The target is a cupredoxin domain-containing protein from Haloferacales.

Target sequence: MVETTTVTMKNSQYSPRNITVDAGSTVTWTNEDSSEHTVTNASDDWKKDVEVGGDESTSHTFTQSGVYDVYCRYHGSADSLSGMSMKIAVGNTSINDPLGGSGGGGGSGGY

Starting nanobody binder, numbered sequentially rather than by an antibody scheme: QVQLQESGGGLVQSGGSLRLSCAASRNISIFSRMGWYRQAPGNQRELVASITNRGRAHYVDSVKGRFTISRDIAENTVYLQMNSLNPEDTAVYYCKGVINTPDVSEIYWGKGTQVTVSS

A model of the two together, with the target as the first chain:
């Protein structure tokens, strides 16, 4: 678990993969790859599906406590949180099953 | 709601040049980003070049120095100037436009234009 509001997308991975923030925090994803990635909800408790191009950023403010699952539609999978995926613990919650290792997927391009 | 139409594809000899055009049915300033993608048979569609609404361009390594993306806002058109072509550039080239809101991207694709580079 890393306490941060800043996430980097590079080498088809979110870094860090497991973060914690206080409720009311704004998390920002910045894409350092030239290819596109998405920031897409992998859990039903929030809504986001934004494509982020090279050197672009997107943000989300988390107001409710909980664990939020995120994946890239191009390099990860929501069903198993495999590949390019991450977890965000908001408030006084903890990630019971933190994602390990390198989660980056293969492939490139935006669709 | 938004239509993108590519043109300028064709057959060219290795070392040659082509200029692709992507005409939009709406003012292209509405797009947060536009880009060119390509797909050869049996391969996934891959990014070639993109340009943001502020004019910042990005290129994949295999085309840097040979391809230039640009746009003409008055003509609602995005261009891809392709120089020093080689047979590995053979593909269908697609125009893409992305409109971002804080929570959702709207993605628009053209129908594609064939580029064939003969040796």
């Amino acid at each position: 678990m890393v306490e941060t509001t800043t996430v980097t997308m590079k080498n088809s991975q979110y870094s860090p993969r497991n973060i914690t923030v206080d409720a009311g925090s704004t998390v920002t994803w910045t894409n350092e790859d030239s290819s596109e990635h998405t920031v897409t909800n992998a859990s039903d408790d929030w809504k986001k599906d934004v494509e982020v191009g090279g050197d672009e950023s997107t943000s989300h403010t988390f107001t409710q406590s909980g664990v939020y699952d995120v994946y890239c539609r191009y390099h990860g999978s929501a069903d198993s949180l495999s590949g390019m995926s991450m977890k965000i613990a908001v408030g006084n919650t903890s990630i019971n099953d933190p994602l390990g290792g390198s989660g980056g997927g293969g492939g490139s391009g935006g669709y | 709601q938004v239509q993108l139409q590519e043109s300028g594809g064709g057959l060219v000899q290795s070392g040659g040049s082509l200029r692709l055009s992507c005409a939009a049915s709406r003012n292209i300033s509405i797009f947060s980003r536009m880009g060119w993608y390509r797909q050869a048979p049996g391969n996934q569609r891959e990014l070639v070049a993109s340009i943001t609404n502020r004019g910042r361009a990005h290129y994949v390594d295999s085309v840097k120095g040979r391809f230039t993306i640009s746009r003409d806002i008055a003509e609602n058109t995005v261009y891809l100037q392709m120089n020093s072509l080689n047979p590995e550039d053979t593909a269908v080239y697609y125009c893409k436009g992305v409109i971002n809101t804080p929570d959702v991207s709207e993605i628009y694709w053209g129908k594609g234009t064939q580029v064939t580079v003969s040796s």

Every structure and binding effect described here is computed; none is measured.

## Positions 33 and 99

With histidine in place of Arg33 and valine in place of Ile99, how does the binder compare with the starting design, our first reference?

Result: It is predicted to bind far worse. The binder's Arg33 forms salt bridges with target Glu51 and Glu56 and rests against Gly53, while Ile99 has no stable contact. The variant cannot be placed reliably. Histidine, shorter and mostly uncharged, is the likelier culprit.

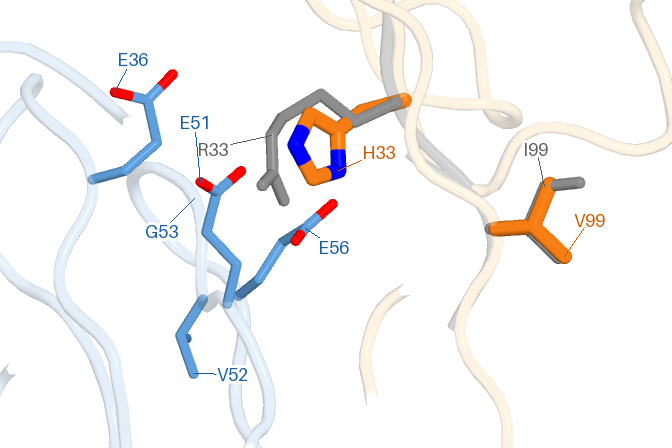
Histidine in place of Arg33 and valine in place of Ile99, overlaid on the reference pose, with old side chains gray, new ones orange and target residues, including Glu51 and Glu56, blue. Each close-up shows one of several predicted models, with close polar atoms joined by dashes; the description keeps to bonds found in a majority of the models.

## Positions 59 and 105

Suppose we put tryptophan in place of Tyr59 and phenylalanine in place of Ser105. What happens to binding?

Result: Predicted binding decreases sharply. The binder's Ser105 pairs its backbone with target Asp49, touches Val50 and hydrogen-bonds to the Glu51 backbone; Tyr59 makes no lasting contact. No convincing complex emerges. A ring at 105 may crowd the paired backbones, though either substitution could be responsible.

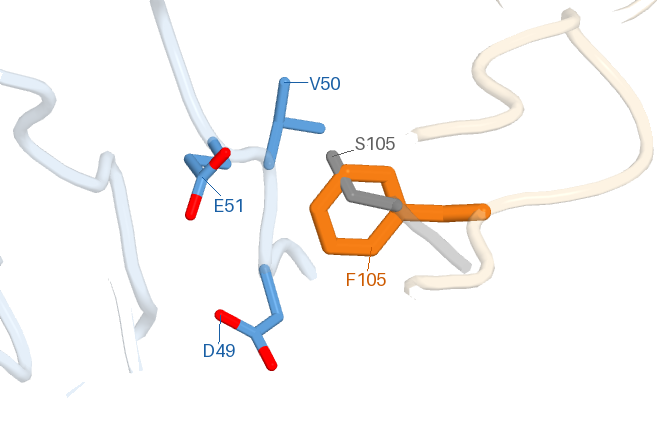
Phenylalanine in place of Ser105, overlaid on the reference pose beside target Asp49, Val50 and Glu51.

## Positions 33 and 103

Does methionine in place of Arg33, with asparagine in place of Asp103, reduce affinity?

Result: Yes, modelled affinity falls steeply, and the binding position becomes uncertain. The binder's Asp103 bonds to target Asp49 through backbone atoms, which asparagine also has. Suspicion therefore falls on methionine, which cannot replace Arg33's salt bridges.

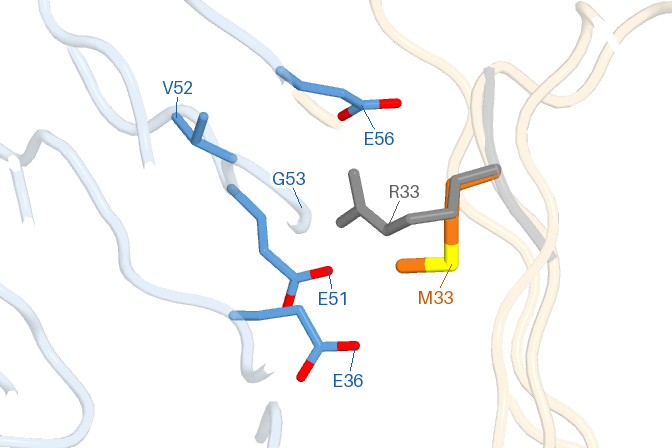
Methionine in place of Arg33, overlaid on the reference pose near target Glu36, Glu51 and Glu56.

## Positions 52 and 56

In which direction do asparagine in place of Thr52 and serine in place of Arg56 push binding?

Result: Upward, in the prediction, and this variant becomes the reference. Binder position 52 grazes target Glu56 before and after, while position 56 loses its salt bridge to target Asp55. These contacts do not explain the gain, but that bridge appears dispensable.

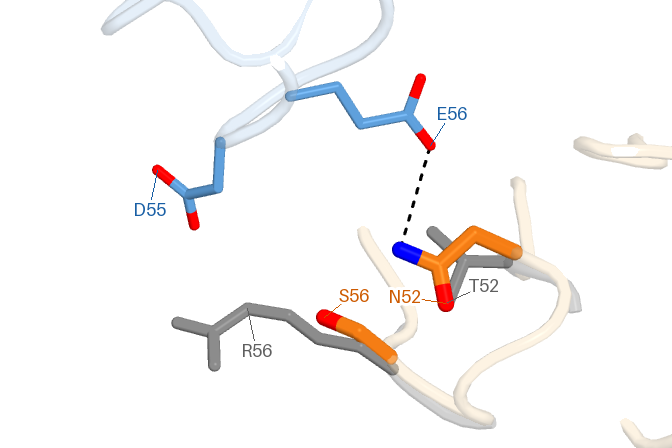
Asparagine in place of Thr52 and serine in place of Arg56, beside target Asp55 and Glu56.

## Position 107

How does tyrosine in place of Ile107 change affinity?

Result: It probably raises it, according to the prediction, and we carry it forward. Isoleucine only brushes target Glu51, Arg73 and Tyr74. Tyrosine lies against Glu51 and hydrogen-bonds to Arg73, so a ring tipped with a hydroxyl seems to suit this charged patch.

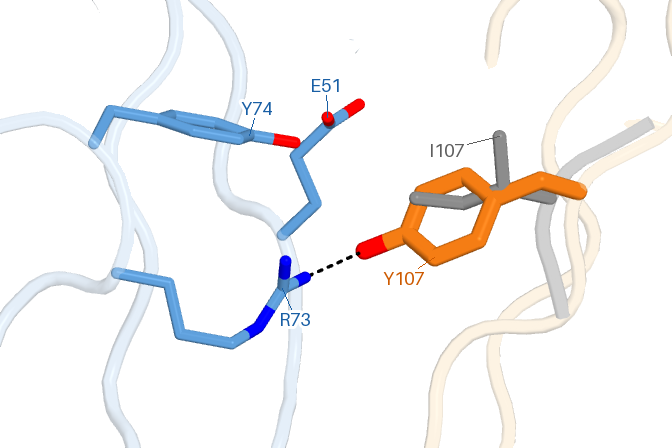
Tyrosine in place of Ile107, with target Glu51, Arg73 and Tyr74.

## Position 103

With leucine in place of Asp103, how does the binder compare with the reference?

Result: It is predicted to bind comparably, so the reference stands. The backbone bond to target Asp49 survives the exchange of an acid for a hydrocarbon, suggesting that this side chain contributes little.

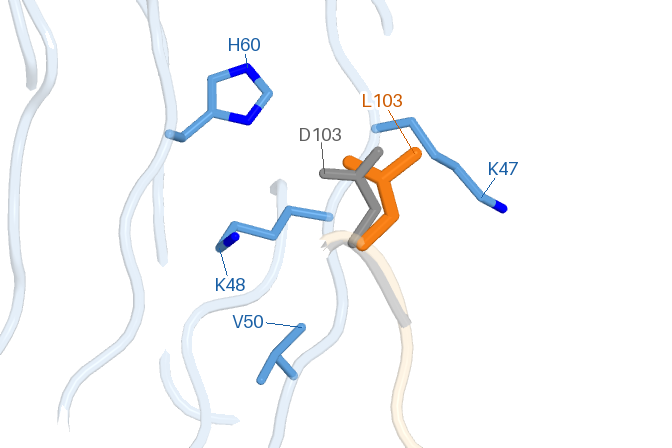
Leucine in place of Asp103, with target Lys47, Lys48, Val50 and His60.

## Position 54

If we introduce lysine in place of Arg54, what happens to binding?

Result: Computed binding stays put, and we keep arginine. It only skims target Asp55 and Glu56, and lysine has no persistent contact. With the positive charge preserved, there is presumably little to lose.

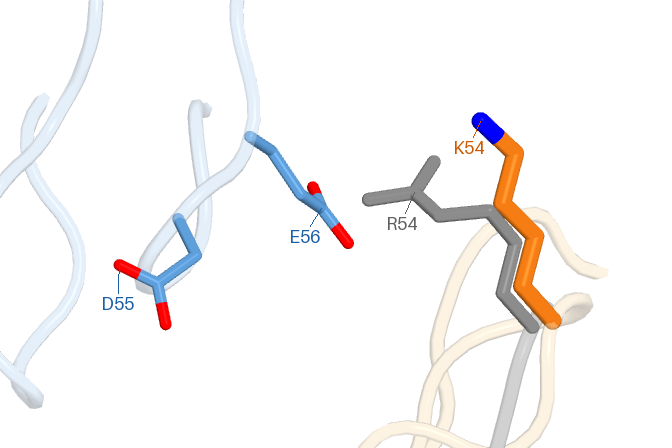
Lysine in place of Arg54, near target Asp55 and Glu56.

## Position 33

Does tyrosine in place of Arg33 reduce affinity?

Result: Yes, predicted affinity drops greatly. Arginine bridges to target Glu51 and Glu56, whereas the tyrosine variant finds no reliable placement. This lone substitution isolates position 33 and suggests that a neutral ring cannot satisfy those acids.

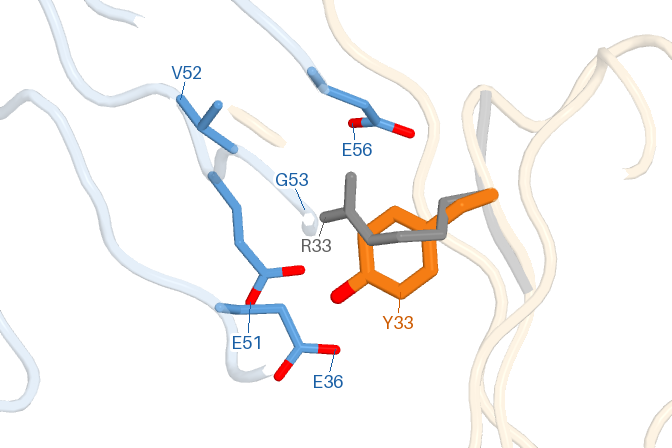
Tyrosine in place of Arg33, overlaid on the reference pose near target Glu36, Glu51 and Glu56.

## Position 52

In which direction does threonine in place of Asn52 push binding?

Result: Downward, as modelled, so asparagine stays. Asparagine only grazes target Glu56, while in the variant both Thr52 and the binder's Arg33 press against it. The extra contact does not explain the loss, but this reversal shows that the predictions prefer Asn52 in its own right.

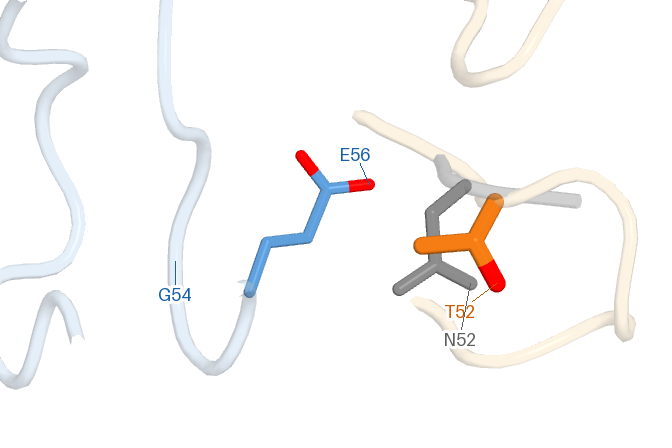
Threonine in place of Asn52, with target Gly54 and Glu56.

## Positions 103 and 105

How do arginine in place of Asp103 and glycine in place of Ser105 change affinity?

Result: They are expected to lower it greatly. Both positions keep their backbone bonds to target Asp49, but 105 loses its bond to the Glu51 backbone. New contacts, from binder Asn100 to target Val50 and from binder Tyr107 to the Glu51 backbone, do not compensate. Glycine may loosen the loop, or arginine may repel target Lys47 and Lys48.

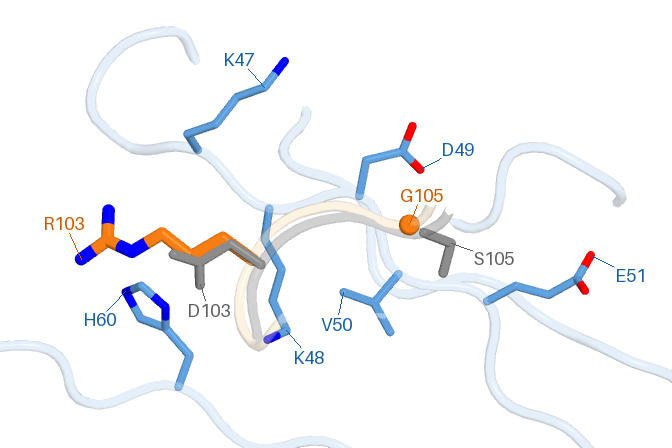
Arginine in place of Asp103 and glycine in place of Ser105, along target Lys47 through Glu51.

## Positions 32 and 59

With threonine in place of Ser32 and phenylalanine in place of Tyr59, how does the binder compare with the reference?

Result: It is predicted to bind better and becomes the reference. Before and after, position 32 only brushes target Glu56, and position 59 target Ser34. The binder's Arg33 now also lies against Glu56, so the benefit may be indirect; neither substitution can take sole credit.

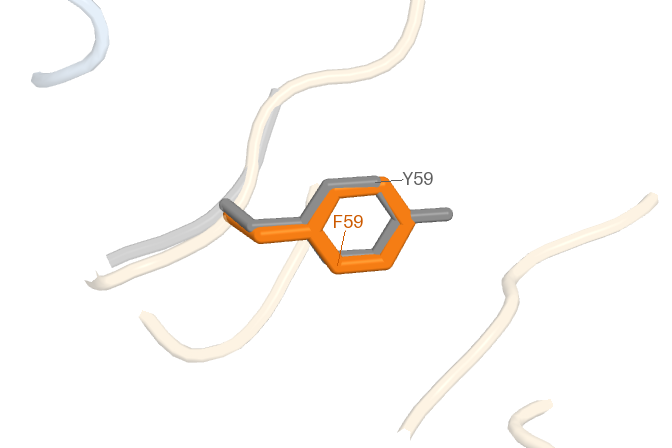
Phenylalanine in place of Tyr59, with no target residue close enough to draw.

## Positions 33 and 52

Suppose we put glutamine in place of Arg33 and histidine in place of Asn52. What happens to binding?

Result: Predicted binding decreases sharply. In this reference, Arg33 forms salt bridges with target Glu36, Glu51 and Glu56, and Asn52 hydrogen-bonds to Glu56. The variant yields no trustworthy complex, plausibly because neutral glutamine leaves that acidic cluster short of a positive partner.

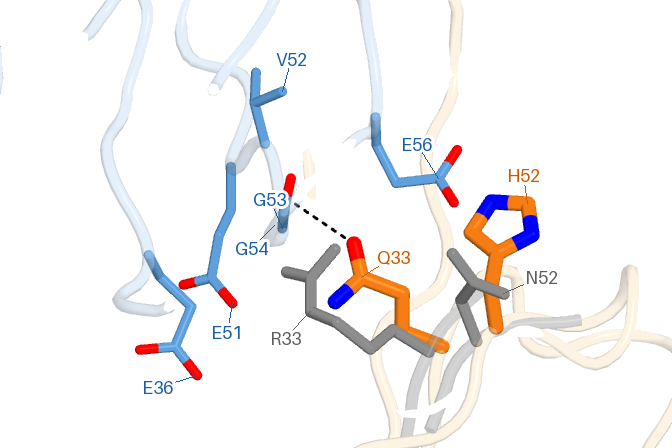
Glutamine in place of Arg33 and histidine in place of Asn52, overlaid on the reference pose near target Glu36, Glu51 and Glu56.

## Positions 33 and 52 again

Does lysine in place of Arg33, with aspartate in place of Asn52, reduce affinity?

Result: Yes, computed affinity falls a long way, with no dependable binding position. Lysine keeps the charge but lacks arginine's broad, forked tip for engaging several glutamates. Aspartate may also repel target Glu56, asparagine's former partner. We cannot separate the two effects.

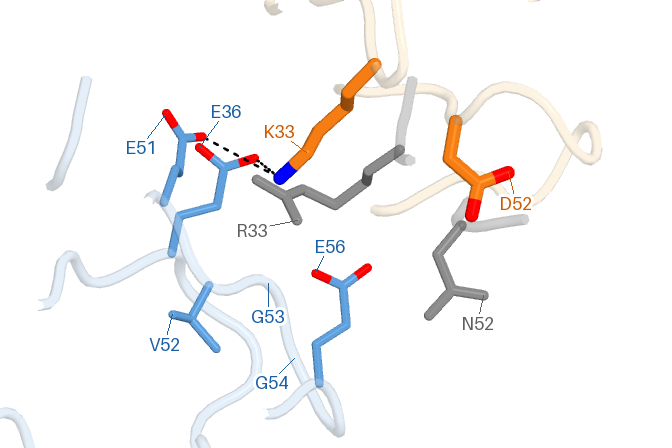
Lysine in place of Arg33 and aspartate in place of Asn52, overlaid on the reference pose near target Glu36, Glu51 and Glu56.

## Positions 102 and 105

In which direction do lysine in place of Pro102 and aspartate in place of Ser105 push binding?

Result: Steeply downward, in the prediction. The binder's Pro102 backbone bonds to target Lys48, and Ser105 to target Asp49 and Glu51; the variant's placement is unresolved. Each substitution would put a charge near a like charge, which may disrupt this pairing.

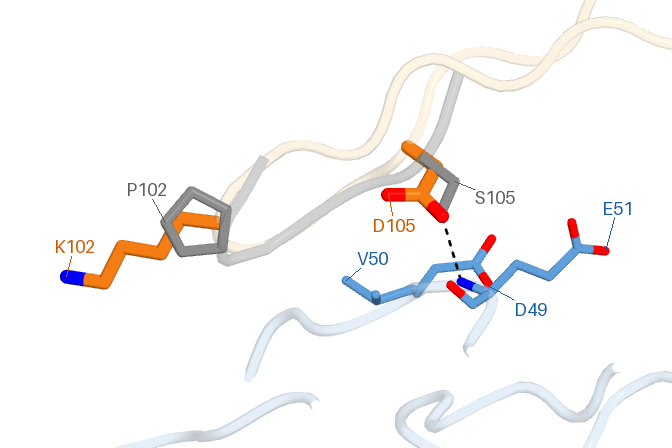
Aspartate in place of Ser105 and lysine in place of Pro102, overlaid on the reference pose beside target Asp49, Val50 and Glu51.

## Positions 104 and 105

How do phenylalanine in place of Val104 and glutamine in place of Ser105 change affinity?

Result: They are predicted to lower it severely. The binder's Val104 lightly touches target Asp49 and Val50, next to Ser105's hydrogen bonds. No clear binding arrangement remains, perhaps because larger side chains cannot fit where the backbones meet.

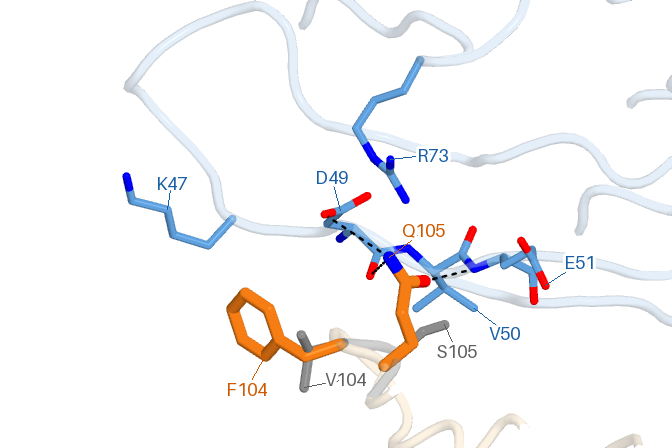
Glutamine in place of Ser105 and phenylalanine in place of Val104, overlaid on the reference pose near target Asp49, Val50 and Glu51.

## Positions 50 and 102

With glycine in place of both Ser50 and Pro102, how does the binder compare with the reference?

Result: It is expected to bind far worse. Position 102 keeps its backbone bond to target Lys48, while position 50 loses a faint contact with target Glu36. Elsewhere, binder Asn52 and His58 lose their hydrogen bonds to target Glu56 and Asp55, respectively. Added flexibility may unsettle the interface.

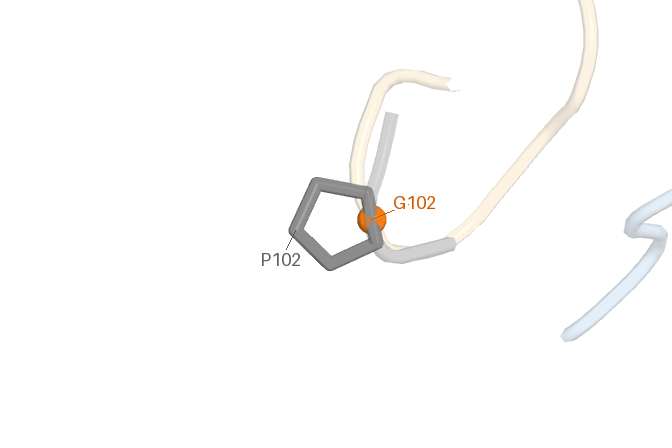
Glycine in place of Pro102, with no target residue close enough to draw.

## What this target wants

The best design, predicted to bind far better than the start, carries the new residues Thr32, Asn52, Ser56, Phe59 and Tyr107.

Final sequence: QVQLQESGGGLVQSGGSLRLSCAASRNISIFTRMGWYRQAPGNQRELVASINNRGSAHFVDSVKGRFTISRDIAENTVYLQMNSLNPEDTAVYYCKGVINTPDVSEYYWGKGTQVTVSS

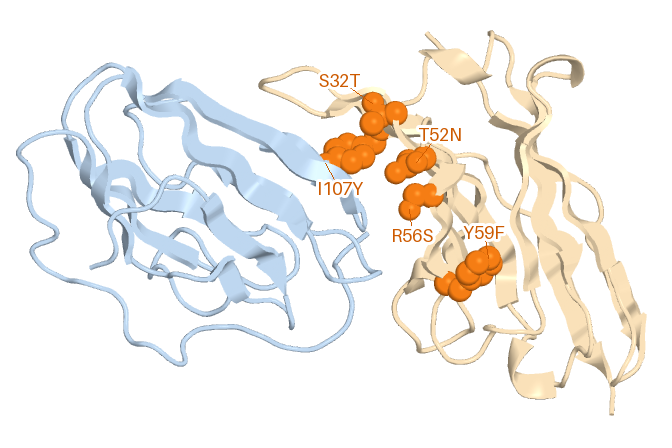
The whole final complex, with the target pale blue, the binder pale orange and side chains that differ from the start as orange spheres.

The predictions favor arginine at binder position 33, facing target Glu36, Glu51 and Glu56. They also favor backbone bonds from binder residues 102, 103 and 105 to target Lys48 and Asp49. Position 103 tolerates leucine, but rigid Pro102 and small, polar Ser105 seem worth keeping, although neither is ever changed alone.

Around these anchors, the predictions prefer hydrogen-bonding side chains: asparagine at 52 for target Glu56, and tyrosine at 107 for target Arg73. In the final model, binder Ser56 and His58 also bond to target Asp55, binder Tyr37 to target Glu36, and binder Lys96 to target Glu51, though no variant isolates their value.

The predictions argue against replacing Arg33 and, less certainly, against bulk or negative charge at 105 and glycines along the binding surface.